# Shaping a nanobody against THAP4

This site on the peroxynitrite isomerase THAP4 poses a mixed chemical problem. Its strands present aromatic and aliphatic side chains beside a glutamate, while the surrounding loops carry both positive and negative charges. A binder has to cover the nonpolar surface without stranding those polar groups.

Target sequence: MEPLQMSPVVEPLSWMLGTWLSDPPGAGTFPTLQPFQYLEEAHISHVGQPMLNFSFNSFHPDTRKPMHRECGFIRLKPDSNKVAFVSAQNTGIVEVEEGEVNGQELCIASHSISRISFAKGPHVEQITRKFRLNSEGKLEQTVSMATTTQPMSQHLHVTYRKVTP

Starting nanobody (VHH): EVQLQASGGGLVQAGGSLRLSCAASGSIFDDYEMAWYRQSPGKERELVAKSFLGVSNYADSVKGRFTISNDAAKNTVDLQMNSLKPEDTAVYYCNALDMSGGRYRTPEDQVWGQGTQVTVSS

Predicted starting complex, target first:
């Protein structure tokens, strides 16, 4: 059987494809919050449509209890570097981020954020993300956020190693 | 809504022992990481010990001397402090961090107890 061919539309994002494991653990910070760590597995794949599928699954570093779950799609406007990132989170947040891919770097910022009616406050108002494939072949994700009570600041950073197929 | 009450602080001679207790107003152990922090004058608040789902971690400065433990029947998290040193003098705070959400964390995911003073005389 032939493998599914990747759509040419998303070729500029092909460097993101794979199964990725945090190494070392991801780091979290936020004003007046003690720093924390997390383990994360990222799965980024395609089925030949002009988009990538993703899931991010985090775990407590000591107990391995599942924590954050997030999945969705990454779309690229044909013949362009414009990217949309569509995500649903287990926290009840649904969001669209938009931005650009340049080389092996994707920078996106929230276009719209919605949440379930019983989500905890304070509410996340803005999210930005940067994905980058570094010179060692590791994927990096940096997330910044603003809430109703705090201005934008870097919140999360993780480096992943690729699982060898 | 979780509320925390810390107790057990006091004055003790170097080499002595104290046991701090943190009582919680509801069942916390499956979804909360429980911790003890301390703050000396002029310094940042620092983690002393934490516990989640039976796994405990300690600051290097207290390993072998301090033990964090949970008592599900009393719904408390205790800190047994042995071989106390003058450097352990601080206000001690208990903390509960809600682990049931995603990795987006804000200060509102945690609950602090009132501080209890520990003073270790030389």
């Amino acid at each position: 059987m032939e493998p599914l061919q990747m759509s040419p539309v998303v070729e500029p994002l092909s460097w993101m494809l794979g199964t990725w494991l945090s190494d070392p653990p991801g780091a979290g910070t936020f004003p007046t919050l003690q720093p924390f760590q997390y383990l994360e597995e990222a799965h980024i794949s395609h089925v030949g449509q002009p988009m990538l599928n993703f899931s991010f699954n985090s775990f407590h570093p000591d107990t391995r209890k599942p924590m954050h779950r997030e999945c969705g799609f990454i779309r690229l406007k044909p013949d362009s570097n414009k990217v949309a990132f569509v995500s649903a989170q287990n926290t009840g947040i649904v969001e669209v981020e938009e931005g650009e891919v340049n080389g092996q770097e994707l920078c996106i910022a929230s276009h719209s954020i919605s949440r379930i009616s019983f989500a905890k406050g304070p509410h996340v108002e803005q999210i930005t993300r940067k994905f980058r494939l570094n010179s060692e072949g590791k994927l990096e994700q940096t997330v910044s956020m603003a809430t109703t009570t705090q201005p934008m600041s870097q919140h999360l950073h993780v480096t992943y190693r690729k699982v060898t197929p | 809504e979780v509320q925390l009450q810390a107790s057990g602080g006091g004055l003790v001679q170097a080499g002595g022992s104290l046991r701090l207790s943190c009582a919680a107003s509801g069942s916390i152990f499956d979804d909360y990481e429980m911790a003890w922090y301390r703050q000396s004058p002029g310094k940042e608040r620092e983690l002393v010990a934490k516990s989640f789902l039976g796994v405990s971690n300690y600051a290097d400065s207290v390993k072998g001397r301090f033990t964090i433990s949970n008592d599900a029947a009393k719904n408390t998290v205790d800190l047994q402090m042995n071989s106390l040193k003058p450097e352990d003098t601080a206000v001690y705070y208990c903390n509960a961090l809600d682990m049931s959400g995603g990795r987006y964390r804000t200060p509102e995911d945690q609950v602090w107890g009132q501080g209890t003073q520990v003073t270790v005389s030389s």

All structures and binding changes here are computational predictions rather than observations. Numbering runs sequentially along each chain, not by an antibody scheme. Substitutions are always in the binder, and "the parent" is the best design so far.

## G102T and Y104D

In CDR3, Gly102 grazes target His68, while Tyr104 lies against target Gln89, Ile127, Val143, Met145 and Leu156 and hydrogen-bonds to Arg129. The variant underperforms in silico and is dropped. It has no reliable pose. Burying a carboxylate in place of a ring is a plausible cost, but Thr102 may contribute.

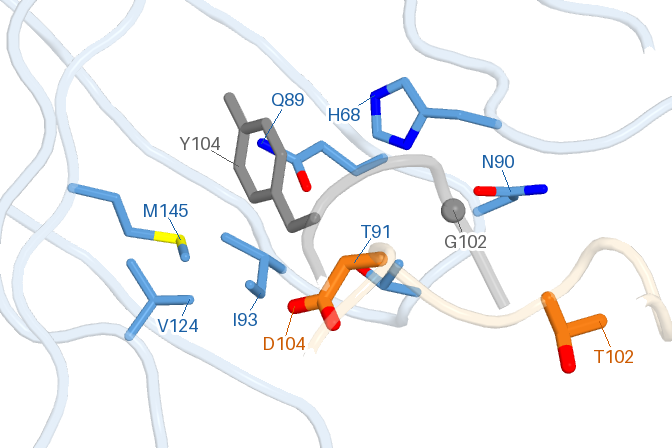
Y104D and G102T near target His68, Gln89 and Met145, with old side chains gray, new ones orange and target residues blue. In every panel, a dashed line is a polar contact in that particular model; some don't hold up in repeat predictions, and the text doesn't count them.

## L53V

Leu53 in CDR2 rests on target Thr63 and Lys65. Valine performs about equally in silico, so leucine stays. The shorter side chain only brushes those residues, suggesting that this packing matters little.

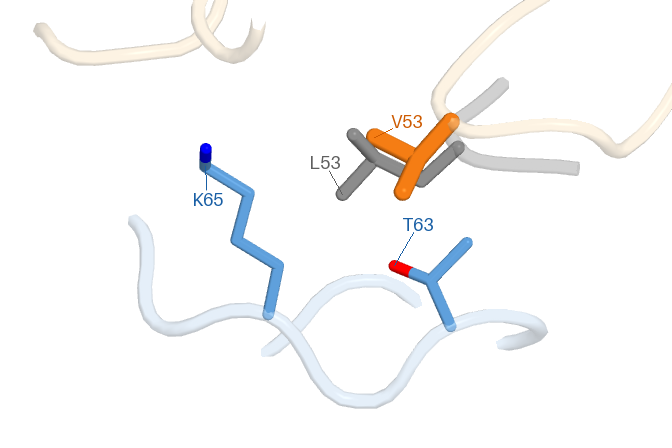
L53V beside target Thr63 and Lys65.

## M99L and R103K

In CDR3, Met99 touches target His60 and Met67. Arg103 lies along target Tyr38, His68 and Leu156 and pairs with Glu40 and Glu70, but sits near the positive Arg129. Together the substitutions outperform the parent in silico and are kept.

Leu99 retains the Met67 contact. Lys103 keeps the packing, the Glu40 salt bridge and a backbone hydrogen bond to target His155, while leaving Glu70 and Arg129 behind. Binder Lys50 also gains a salt bridge to target Asp62. Reduced repulsion may help, though neither substitution is tested alone.

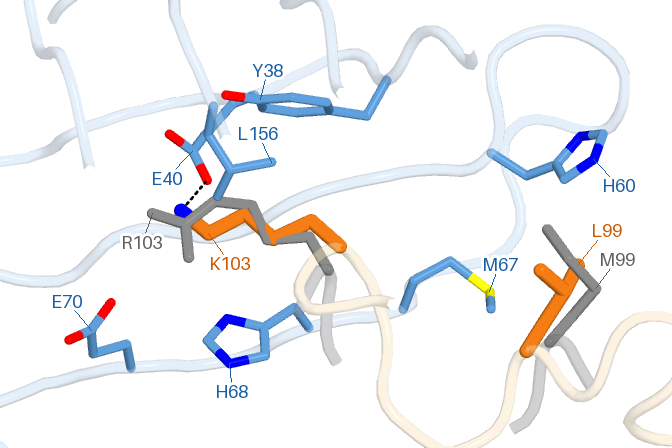
R103K and M99L with target Tyr38, Glu40, His60 and Met67.

## R105V

Arg105 in CDR3 leans on target Phe36, and its backbone bonds to target His155. In silico, valine underperforms and is discarded. It preserves both interactions and adds target Leu33, while binder Leu99 loses target Met67. These contacts do not clearly explain the decline.

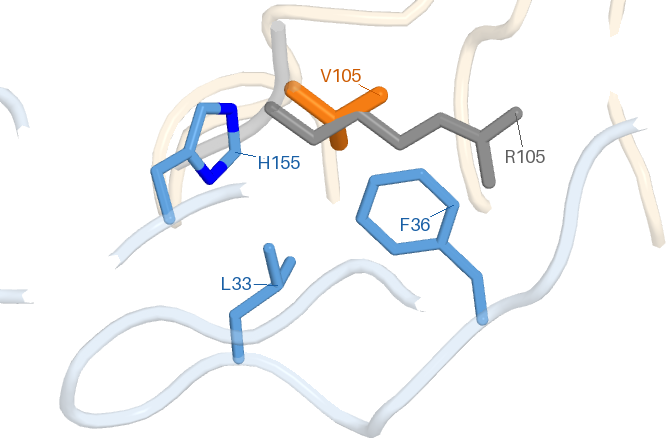
R105V among target Leu33, Phe36 and His155.

## V55W

Val55 in CDR2 contacts target Asp62 and Thr63. The variant is roughly level with the parent in silico and is not adopted. Tryptophan also reaches target His60, but the salt bridge from binder Lys50 disappears, so gains and losses may cancel.

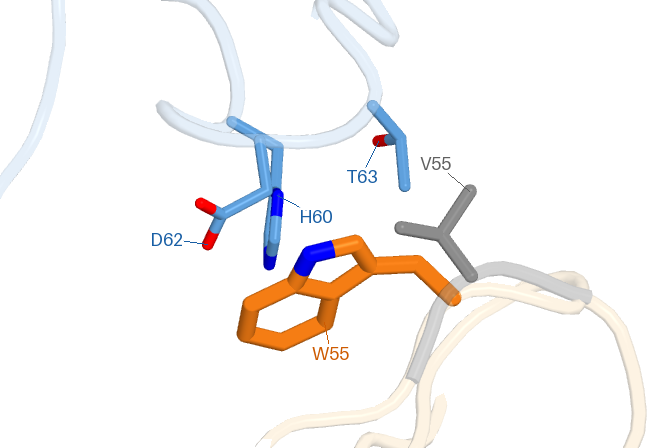
V55W with target His60, Asp62 and Thr63.

## K103P and Y104I

Lys103 pairs with target Glu40, while Tyr104 now touches target His68 and Leu156 and bonds to Arg129. This variant underperforms heavily in silico, and the parent stands. Both new residues still make packing contacts, but the Glu40 and Arg129 interactions vanish. Leaving those charges without binder partners is one possible cause.

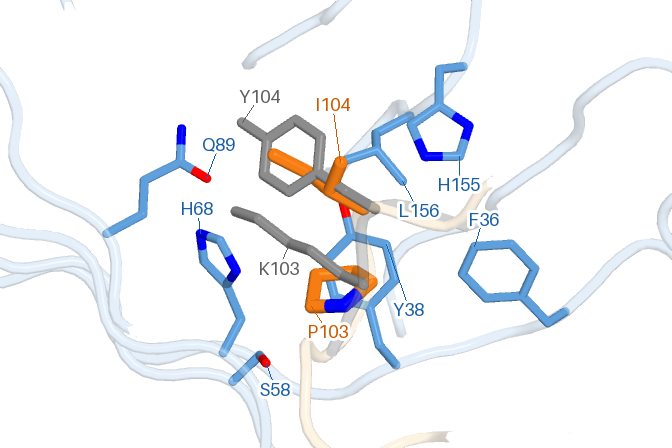
K103P and Y104I near target Tyr38, His68 and His155.

## E33K

Glu33 in CDR1 hydrogen-bonds to target His60, close to the like-charged target Asp62. Reversing its charge underperforms by a wide margin in silico, so glutamate remains. No dependable pose emerges. Lysine cannot accept a hydrogen bond as glutamate does, and that loss may outweigh any attraction to Asp62.

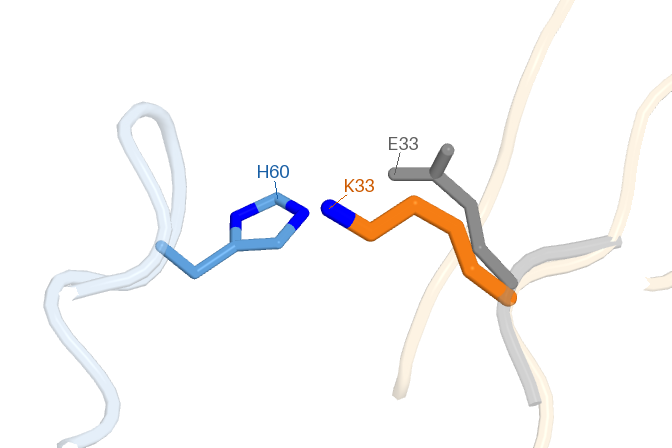
E33K beside target His60, with the variant laid onto the parent's pose.

## G101R

Gly101 in CDR3 makes only glancing contact with target His68 and Thr91. Arginine outperforms it in silico and is carried forward. The new side chain lies against Thr91 and hydrogen-bonds to the backbone of target Lys120 and Pro122, probably helping by reaching carbonyls that glycine cannot.

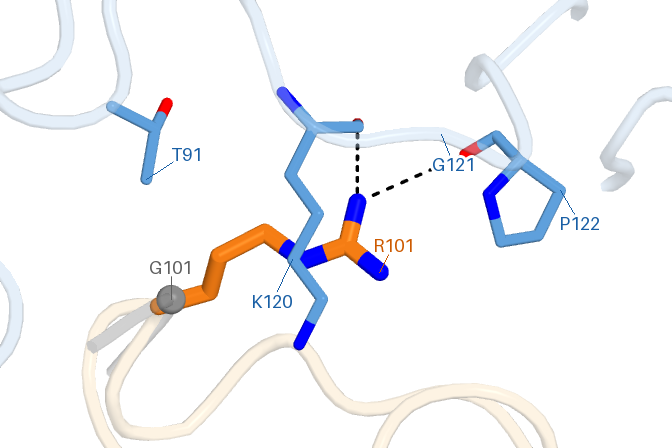
G101R with target Thr91, Lys120, Gly121 and Pro122.

## E33K and E108V

Glu33 still bonds to target His60, while Glu108 in CDR3 touches target Pro122 and bonds to Thr149. The pair greatly underperforms in silico and is rejected. The binder cannot be placed confidently, and since E33K did similar damage alone, little can be inferred about Val108.

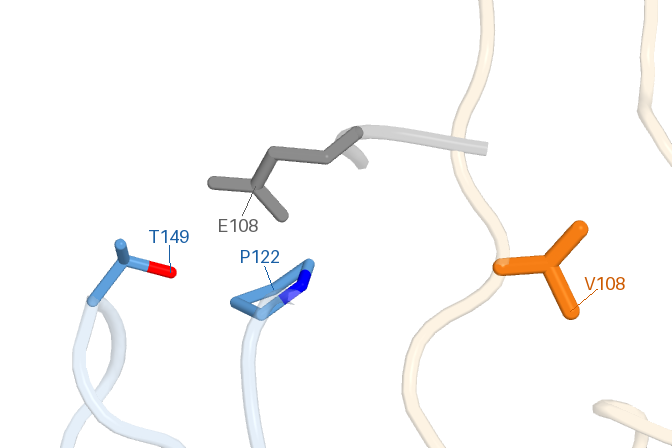
E108V near target Pro122 and Thr149, with the variant laid onto the parent's pose.

## R105P

Arg105 again starts against target Phe36, its backbone bonded to target His155. Proline outperforms the parent in silico and is retained.

Lacking an amide hydrogen, it gives up the His155 bond and sits on target Leu33 and Phe36. Binder Tyr104 gains Phe36, and binder Asn57 and Gly102 bond to target Asp62 and Asn90, respectively. Meanwhile, binder Asp98 loses its salt bridge to target Lys120, and Arg101 loses target Thr91 and Pro122. Valine reached the same nonpolar residues without benefit, so proline probably acts by reshaping the loop.

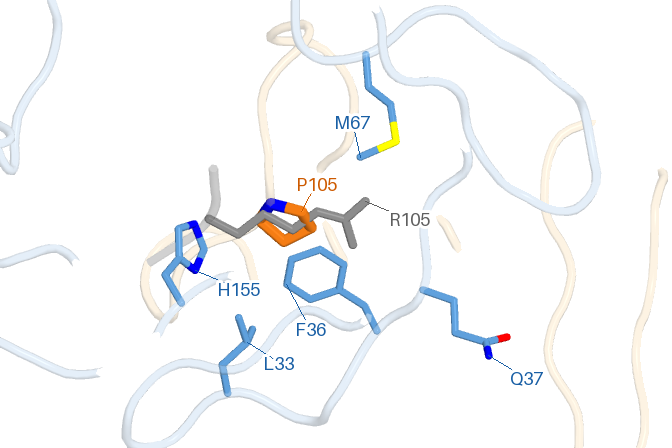
R105P among target Leu33, Phe36, Met67 and His155.

## N57K, K103G and Y104F

Asn57 in CDR2 bonds to target Asp62. In this parent, Lys103 touches only target Thr91, whereas Tyr104 covers target Phe36, Tyr38, Ser58, His68 and Leu156 and bonds to Glu40. The triple substitution outperforms in silico and becomes the parent.

Lys57 forms a salt bridge with Asp62, Gly103 bonds backbone to backbone with target Met67, and Phe104 covers the same patch without a hydroxyl. Glycine's flexibility may let the backbones meet, but the credit cannot be assigned to one change.

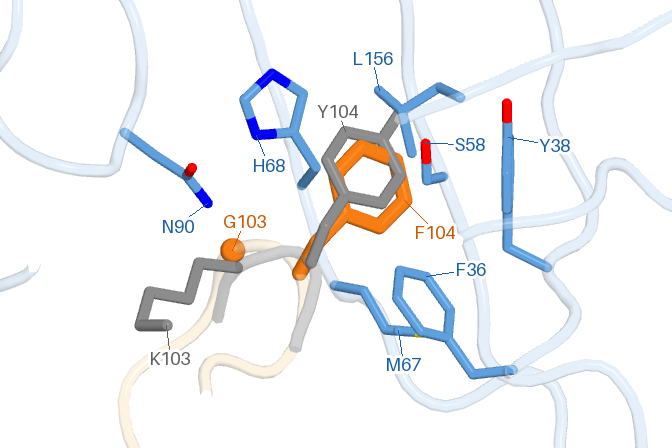
Y104F and K103G with target Phe36, Tyr38, Met67 and His68.

## K50I and P105W

Lys50 in CDR2 pairs with target Asp62, and Pro105 now nestles against target Phe36 and Met67. In silico the variant underperforms severely and is set aside. No trustworthy pose is available, but the lost charge or a bulky ring replacing proline could each be responsible.

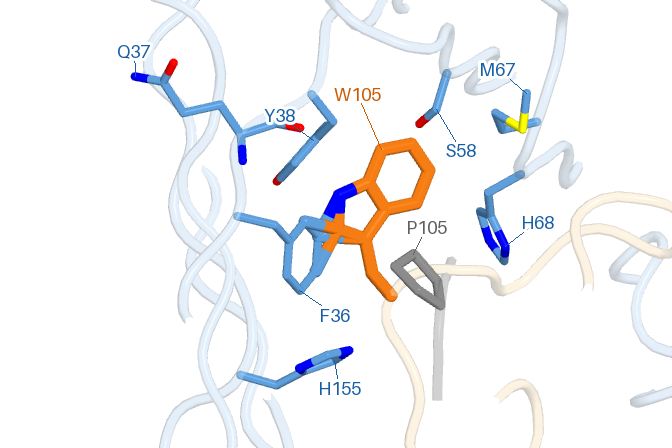
P105W near target Phe36, Tyr38 and Met67.

## G103P, P105A and E108D

Gly103 bonds to target Met67, Pro105 touches target Phe36 and Met67, and Glu108 bonds to the backbone of target Gly121. The combination strongly underperforms in silico and is not kept.

The pose shifts. Pro103 occupies the aromatic patch, and binder Phe104 loses target Phe36 and Tyr38. Ala105 bonds through its backbone to target His155, while Asp108 bonds to target Thr149. Moving the proline may put the loop out of register, though the effects are entangled.

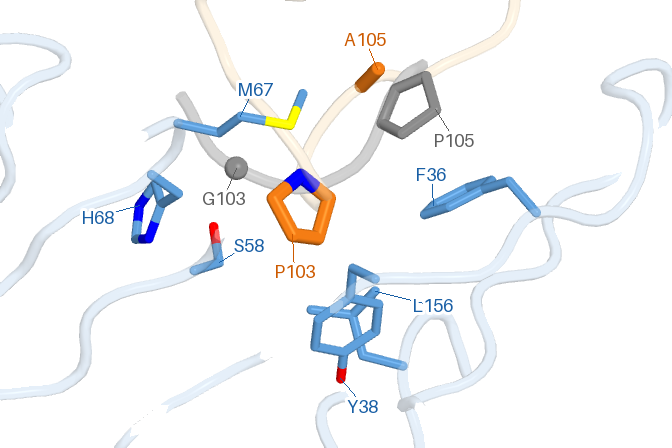
G103P and P105A near target Phe36, Tyr38 and Met67, with the parent laid onto the new pose.

## R101V and G103V

Arg101 now rests against the like-charged target Lys120, and Gly103 holds its backbone bond to target Met67. The double valine variant underperforms in silico, leaving the parent in place. Val101 scarcely reaches Lys120, and Val103 trades the Met67 bond for contact with target Asn90 and Thr91. A branched residue at 103 may disfavor the conformation that glycine allows.

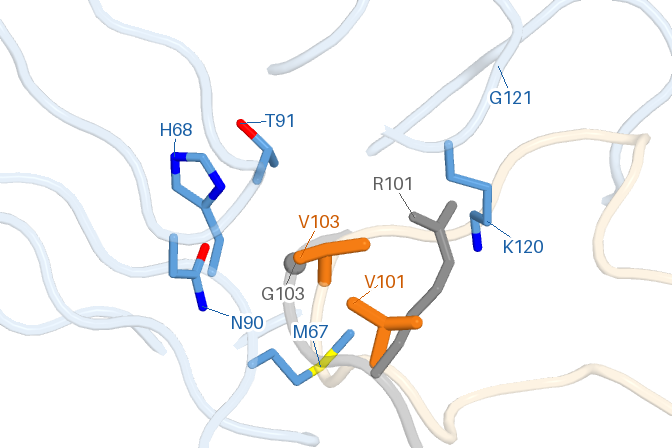
G103V and R101V with target Met67, Asn90, Thr91 and Lys120.

## K57N and R101G

Lys57 pairs with target Asp62, and Arg101 lies against target Lys120. Restoring both starting residues makes little difference in silico, so the parent is unchanged. Asn57 hydrogen-bonds to Asp62, while Gly101 has no lasting contact. Unless the effects cancel, neither charge matters much here, perhaps because asparagine suffices and Arg101 had already lost its hydrogen bonds.

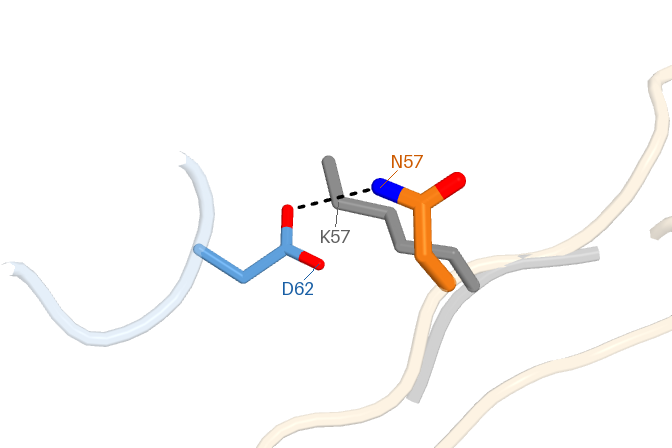
K57N beside target Asp62.

## The resulting design

The best design comes from the N57K, K103G and Y104F variant. Relative to the start it carries N57K, M99L, G101R, R103G, Y104F and R105P. It far outperforms the start in silico, with a confidently predicted interface.

Final sequence: EVQLQASGGGLVQAGGSLRLSCAASGSIFDDYEMAWYRQSPGKERELVAKSFLGVSKYADSVKGRFTISNDAAKNTVDLQMNSLKPEDTAVYYCNALDLSRGGFPTPEDQVWGQGTQVTVSS

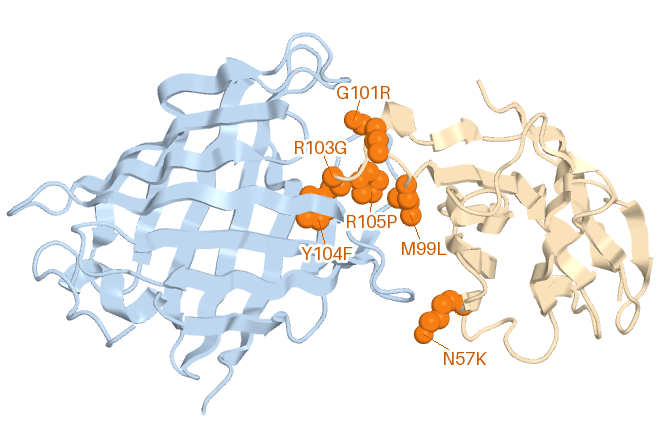
The final complex, with the target pale blue, the binder pale orange and side chains that differ from the start as orange spheres.

## What this target wants

The predictions favor a CDR3 that lays an aromatic ring at 104 across target Phe36, Tyr38, Ser58, His68 and Leu156. Glycine at 103 and proline at 105 appear to position it, supplying a backbone bond to target Met67 and compact packing on Phe36.

On the polar side, they favor keeping binder Glu33 against target His60, with Phe52 packed nearby, Asp31 paired with target Lys65 and Lys50 with target Asp62. Of these, only Glu33 is tested alone. Binder positions 53, 55 and 57 look tolerant, and the value of Arg101 seems to depend on the loop's arrangement.

The predictions disfavor lysine at 33 and, on the weaker evidence of combined substitutions, losing the ring at 104, putting proline or valine at 103, or replacing Pro105. Extra hydrophobic contact alone, as with V55W and R105V, brings no predicted gain in binding.